# Minibinder design against HndB

The target was the bacterial NADP-reducing hydrogenase subunit HndB.

Target sequence: MGKITIEDLKKIKEKTAGIVSQREGKATVTIRVHMGECGIAAGSRDVMTALLEARAEAHRSDIMIVAAGCVEKCRNEPMITIEEKEKATVQYGNLNPEKARQIFTGHILDGRVQENFLMSGD

Starting binder sequence: SEEEGKEIIKILFEFMIKNDKDPQLRRMAKRIYKVTLREEKKNEGDFKKFISIIDNVLDFAQFILQMEKDKETKEKIAILFLKLAEWAENN

Predicted complex (target, then binder):
């Protein structure tokens, strides 16, 4: 195994970024799990795990699940944003793994917004 | 070469479970690996479902790359991520 140079690291980072961008472009659904410090403390990683497990079981290649930055709404975390082509963006808050799985099944698989879990207006 | 994809998955998860310094990320890796192996076995012979499993692993590895703080660990995961992604692109 050879030494990894600074140029090798730059190339790896560029390729990785390109693949991520390409995969986002092919997805019909993107689920963004917000991973600020407040979200992590409130359990956003457990929500991420539950969503990845649900997607693995559903075998849906058109759904992308990614970590996203803080949106400064700590009161509502764990929080996710669902972006679907030709549909309004939806945000769910105060989640746990059980609610995340219900959203995956109800909203993502069945096309029904889970209104009980929507972030409160105001 | 479905077996090649399975081997890359195995190397990636074993590395994350053994070498990630964050206990929560290791627990996540163990859980995701468990469901990955279960779905591979349950759907043996179904190549389209195997590709969906690969996509799930790629999303998880991408997440780990965003969360991982140790440079050396991050670089190794990035290399394995690229190998798996290139495998998927060619199949």
């Amino acid at each position: 195994m050879g030494k990894i140079t600074i140029e090798d690291l730059k190339k790896i980072k560029e390729k990785t970024a390109g693949i991520v961008s390409q995969r986002e472009g092919k997805a019909t659904v993107t689920i963004r799990v917000h991973m600020g410090e407040c979200g992590i403390a409130a359990g956003s990683r457990d929500v991420m795990t539950a969503l990845l497990e649900a997607r693995a079981e559903a075998h849906r290649s058109d759904i992308m699940i990614v970590a996203a930055g803080c949106v400064e709404k700590c009161r509502n975390e764990p929080m996710i944003t669902i972006e679907e082509k030709e549909k309004a963006t939806v945000q769910y808050g105060n989640l746990n793994p059980e609610k995340a799985r219900q959203i995956f099944t109800g909203h993502i698989l069945d096309g029904r917004v889970q209104e009980n879990f929507l972030m409160s207006g105001d | 070469s479905e077996e090649e994809g399975k081997e890359i998955i195995k190397i990636l998860f074993e590395f994350m479970i053994k070498n990630d310094k964050d206990p929560q990320l290791r627990r996540m890796a163990k859980r995701i690996y468990k469901v990955t192996l279960r779905e591979e076995k349950k759907n043996e012979g179904d190549f389209k479902k195997f590709i969906s499993i690969i996509d799930n692993v790629l999303d998880f590895a991408q997440f780990i790359l965003q969360m991982e703080k140790d440079k050396e660990t991050k670089e190794k995961i990035a290399i394995l991520f690229l190998k798996l992604a290139e495998w998927a692109e060619n199949n």

Nothing was measured in a lab: every structure and outcome here is a computed prediction.

Step 1. The modeled complex suggested that M28H+L65Q+A85K greatly loosened binding relative to the starting design, which remained the incumbent. In the binder, Met28 on helix 2 had rested against target Arg45, Met48 and Thr49, Leu65 on helix 3 had grazed target Thr16, and Ala85 on helix 4 had met target Ile19. All became more polar, but the variant could not be placed reliably on the target, so no contacts explained the result.

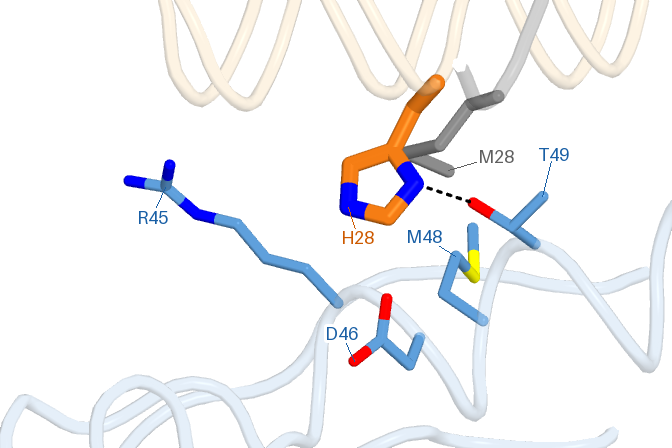
M28H near target Arg45, Asp46, Met48 and Thr49, with the old side chain gray, the new one orange and target residues blue. The close-ups each come from a single predicted structure, whose polar contacts are dashed; the text counts only contacts that most of the models share.

Step 2. In a word, the prediction for I53W+F81Y was worse, and the pair was dropped. Binder Tyr81 kept the phenylalanine's contacts with target Thr16 and Ile19. On helix 3, however, Trp53 lost the isoleucine's contact with target His59, and the hydrogen bond from binder Ser52 to that histidine disappeared. The indole may have been too bulky there.

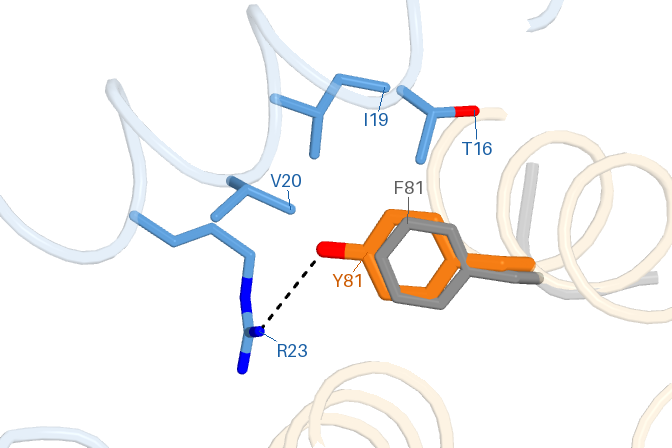
F81Y beside target Thr16, Ile19, Val20 and Arg23.

Step 3. The S52Y+L65V variant was predicted to be a much weaker binder than the incumbent. Binder Tyr52 lay against target His59 and Ser61 but lacked the serine's hydrogen bond, while Val65 no longer reached the target. Binder Ile53 also left His59, and binder Val35 left target Ala56, suggesting that the ring crowded this patch.

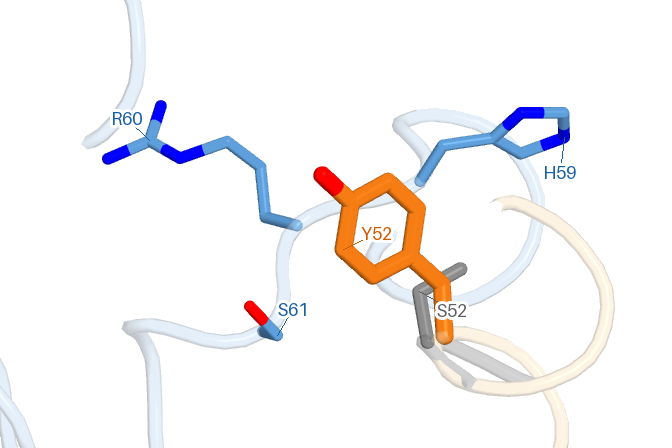
S52Y beside target His59, Arg60 and Ser61.

Step 4. The binder bearing K76I+L82I outperformed the incumbent in the prediction and replaced it. On helix 4, Ile82 kept the leucine's contacts with target Ile12 and Lys15 and added Ile19, while binder Asp59 gained contact with target Met64. Position 76 made no lasting target contact either way. Isoleucine's branching may have suited this largely nonpolar helix face, though neither substitution was tested alone.

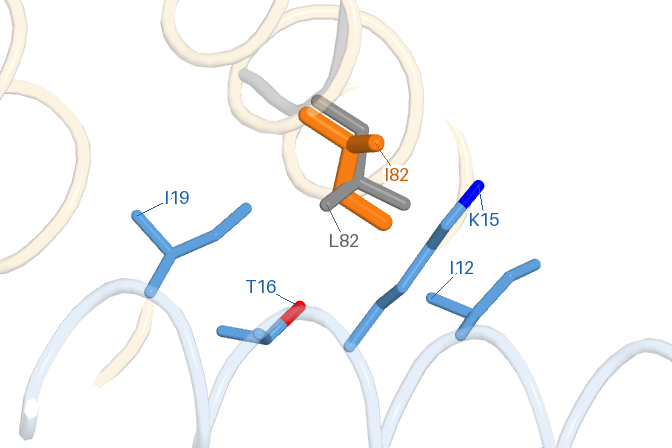
L82I beside target Ile12, Lys15, Thr16 and Ile19.

Step 5. The model suggested that K34A+E89K left binding about unchanged, and the incumbent stayed. Binder position 34 was out of steady contact before and after, and position 89 only brushed target Gln22 with either charge. Both were probably too peripheral to matter much.

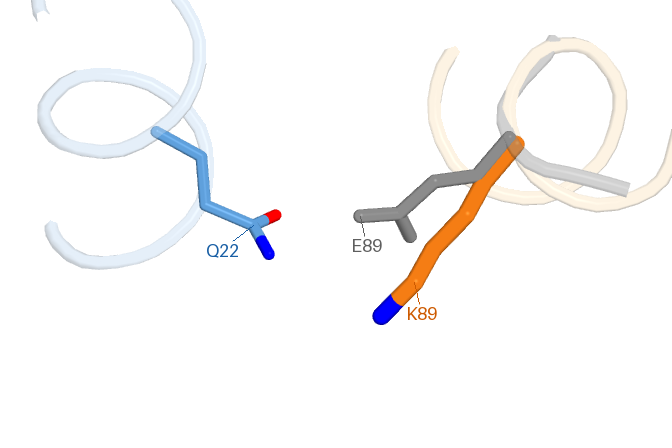
E89K near target Gln22.

Step 6. For Q62N+I79W+I82S, the computed verdict was worse, so none was kept. Binder Trp79 added target Ile4 to its contact with Ile12. But the shorter Asn62 only skimmed target Val20, where glutamine had packed, and the small, polar Ser82 gave up most of the isoleucine's contact. Binder Leu58 also left target Arg23. The extra reach of tryptophan apparently did not make up for the lost packing.

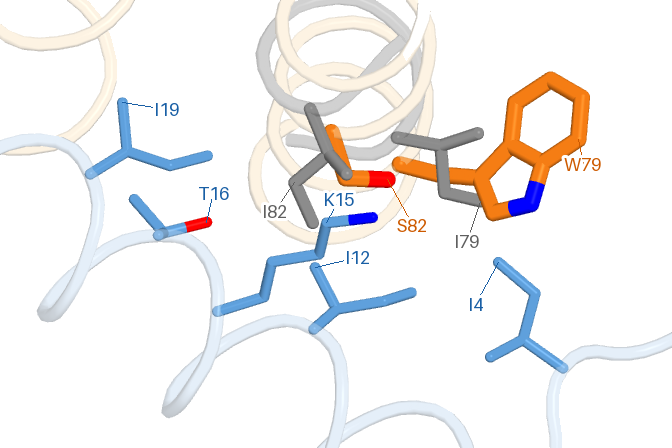
I82S and I79W beside target Ile4, Ile12, Lys15, Thr16 and Ile19.

Step 7. The I53L+E75L+A85G variant was a stronger predicted binder and became the incumbent. Binder Leu53 kept the contact with target His59 and also reached Ala56. On helix 4, Leu75 only grazed target Ile4, Leu9 and Ile12, where glutamate had rested on Leu9, and Gly85 retained little of the alanine's contact with target Ile19. A better fit at 53 or the removal of a charge beside nonpolar residues could have accounted for the gain.

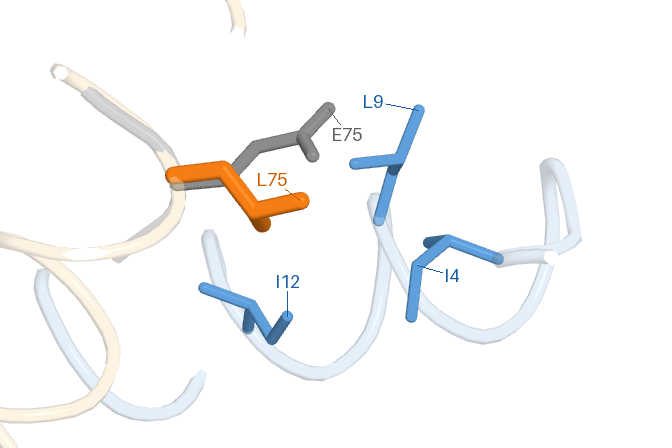
E75L near target Ile4, Leu9 and Ile12.

Step 8. The binder bearing L25A+R38Q+F81L underperformed the incumbent in the model and was set aside. Neutral Gln38 lost the arginine's salt bridge to target Glu57, and Ala25 lost a faint contact with target Arg45. Leu81 met only target Ile19, whereas the phenyl ring had also covered Thr16 and Val20. The salt bridge from binder Asp55 to target Arg23 went too, leaving several plausible causes.

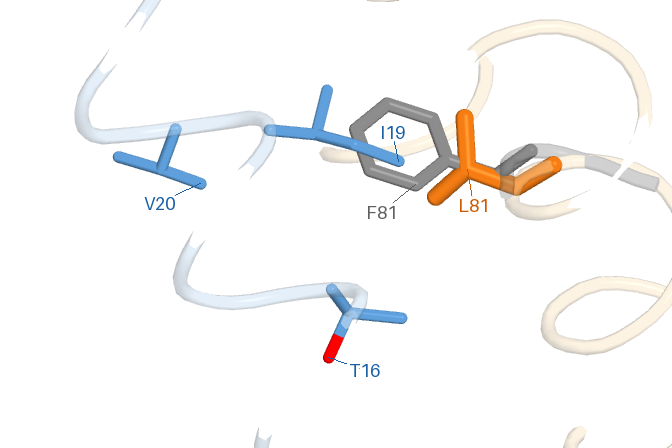
F81L beside target Thr16, Ile19 and Val20.

Step 9. The modeled complex indicated that E39D+L53V loosened binding sharply, and the incumbent stayed. On binder helix 2, Asp39 still touched target His59 but lost the glutamate's hydrogen bond to it and its contact with Glu57. Val53 reached neither target Ala56 nor His59. Each substitution kept the chemistry and removed a carbon, which suggested that reach mattered here.

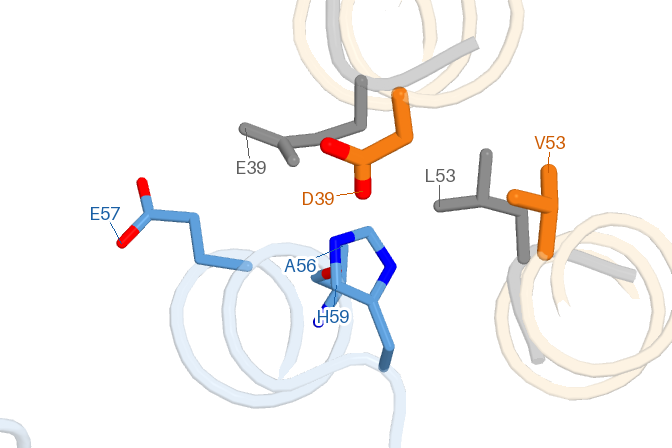
E39D and L53V near target Ala56, Glu57 and His59.

Step 10. Summed up, E39R+I82W+E89Y was predicted to be far worse, and it was dropped. Binder Arg39 lost target His59, as did the hydrogen bonds from binder Asn43 and Ser52. Trp82 touched only target Lys15, perhaps being too large to sit against Ile12 and Ile19. Tyr89 moved from target Gln22 to Arg23 and Lys26, hydrogen bonding to the arginine, but this apparently did not compensate.

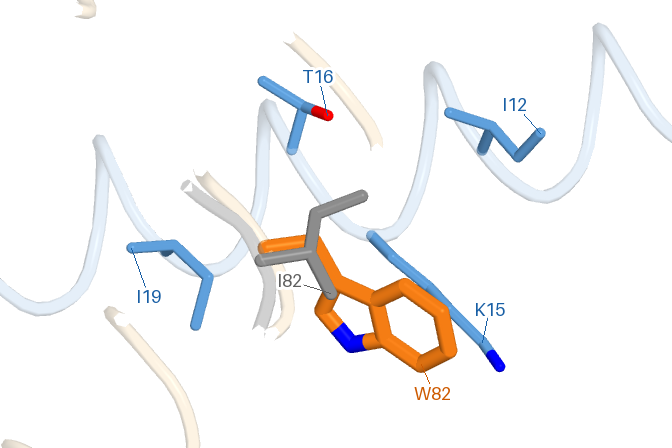
I82W near target Ile12, Lys15, Thr16 and Ile19.

Step 11. The D22E+F60Y+L75I variant was much like the incumbent in predicted binding and was not adopted. In a binder loop, Glu22 preserved the salt bridge to target Arg45. Tyr60 lay on target Leu52 as phenylalanine had, and Ile75 settled more firmly on target Leu9. These conservative substitutions kept their partners, while small gains and losses nearby seemed to cancel.

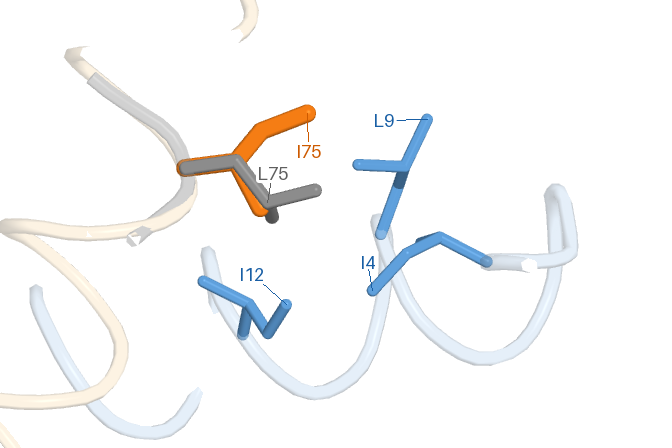
L75I near target Ile4, Leu9 and Ile12.

Step 12. The binder bearing K49S+L53V+N56M fell far short of the incumbent in the prediction. Binder Ser49 barely reached target His59, against which lysine had lain, and Val53 again lost its contacts. Met56 still touched target Leu52 and Ala56, but lacked the amide that had hydrogen bonded to the Leu52 backbone. Binder Glu39 also lost its packing, so the whole patch seemed to loosen.

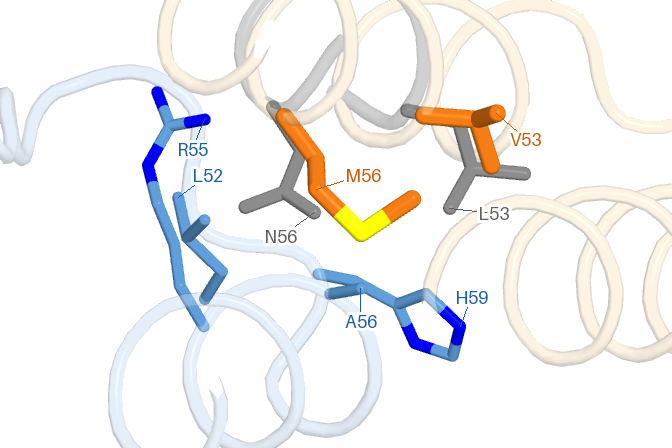
N56M and L53V near target Leu52, Arg55, Ala56 and His59.

Step 13. The model suggested that L25F+A88R made little difference to binding, and neither was carried forward. Binder Phe25 made fuller contact with target Arg45, but binder Met28 lost its own, which looked like a trade. Arg88 brought a positive charge near target Lys26, where alanine had made no contact, with no evident net cost.

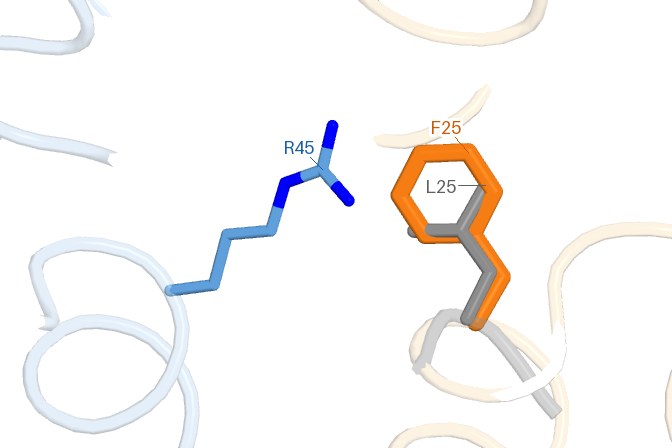
L25F beside target Arg45.

Step 14. The one-word forecast for M28Q+I82L+E86P was worse, and the incumbent stayed. Binder Gln28 formed hydrogen bonds to target Arg45 and Thr49 but lost the methionine's nonpolar contact with Met48. Leu82 exchanged target Ile19 for Thr16. Pro86 touched Ile19 more closely than glutamate had, but proline lacks a backbone NH and may have strained helix 4.

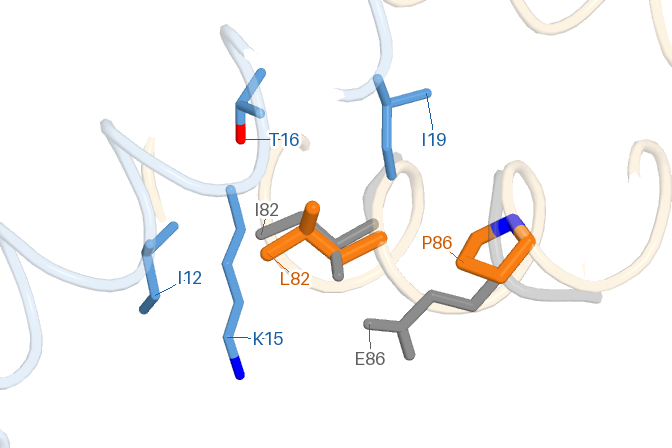
I82L and E86P beside target Ile12, Lys15, Thr16 and Ile19.

Step 15. The I32G+F63P variant was expected to bind much more weakly than the incumbent and was discarded. Binder Gly32 had no side chain to cover target Leu52. Pro63 kept target Met48 and Ala67 but lost Met35, which the phenyl ring had reached. Besides removing nonpolar surface, glycine and proline probably destabilized helices 2 and 3.

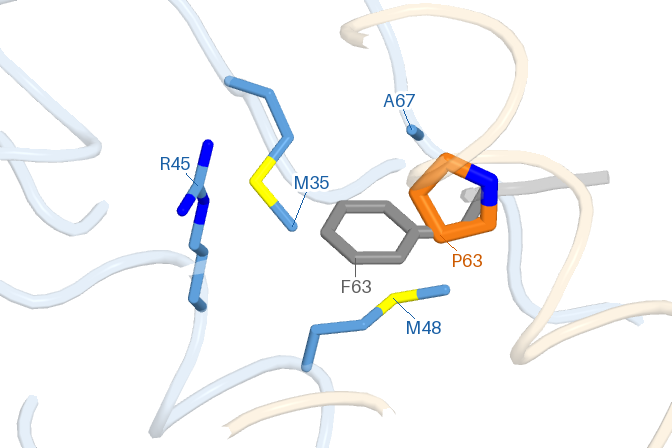
F63P near target Met35, Arg45, Met48 and Ala67.

Step 16. The binder bearing L53A+Q66N+E86F did far worse than the incumbent in the model. None of the new side chains held a target contact. Ala53 was apparently too short for target Ala56 and His59, Asn66 lost the glutamine's hydrogen bond to the target Ala67 backbone, and Phe86 lost the glutamate's light contact with target Lys15 and Ile19.

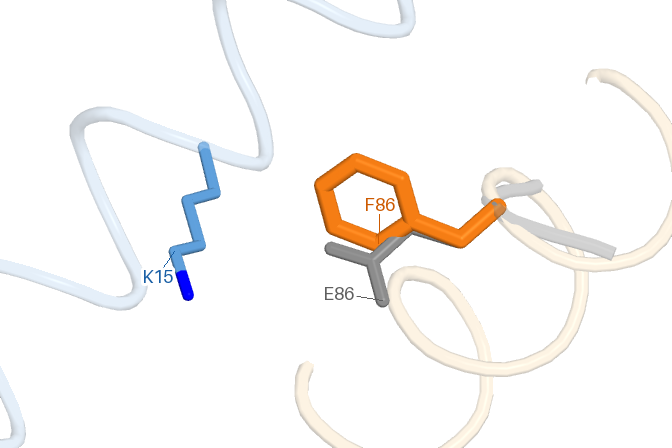
E86F near target Lys15.

The best predicted design was the incumbent from step 7, combining K76I+L82I with I53L+E75L+A85G.

Final binder sequence: SEEEGKEIIKILFEFMIKNDKDPQLRRMAKRIYKVTLREEKKNEGDFKKFISLIDNVLDFAQFILQMEKDKETKLIIAILFIKLGEWAENN

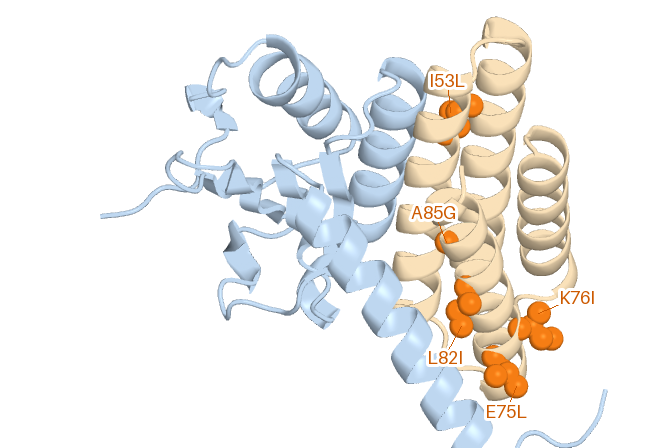
The whole final complex, with the target pale blue, the binder pale orange and side chains that differ from the start as orange spheres.

Substitutions always came in groups, so preferences at single positions remained inferences. The predictions favored a close fit around target Ala56 and His59: leucine at binder position 53, Val35 and Lys49 packed alongside, hydrogen bonds to the histidine from Glu39, Asn43 and Ser52, and Asn56 bonded to the target Leu52 backbone. Variants with valine, alanine or tryptophan at 53 all fared worse, as did every variant that parted binder Val35 from Ala56.

The predictions also favored nonpolar side chains at binder positions 28, 32, 60 and 63 over target Met35, Met48 and Leu52, and an aromatic ring at 81 with isoleucine at 82 against the target helix from Ile12 to Val20. Around these, the best model paired binder acids at 22, 55 and 59 with target Arg45, Arg23 and Arg55, and binder Arg31 and Arg38 with target Glu53 and Glu57. Binder positions 34, 88 and 89 appeared tolerant. The predictions argued against shortening side chains that anchored these patches, adding bulk at 52, 53 or 82, and placing proline in the contacting helices.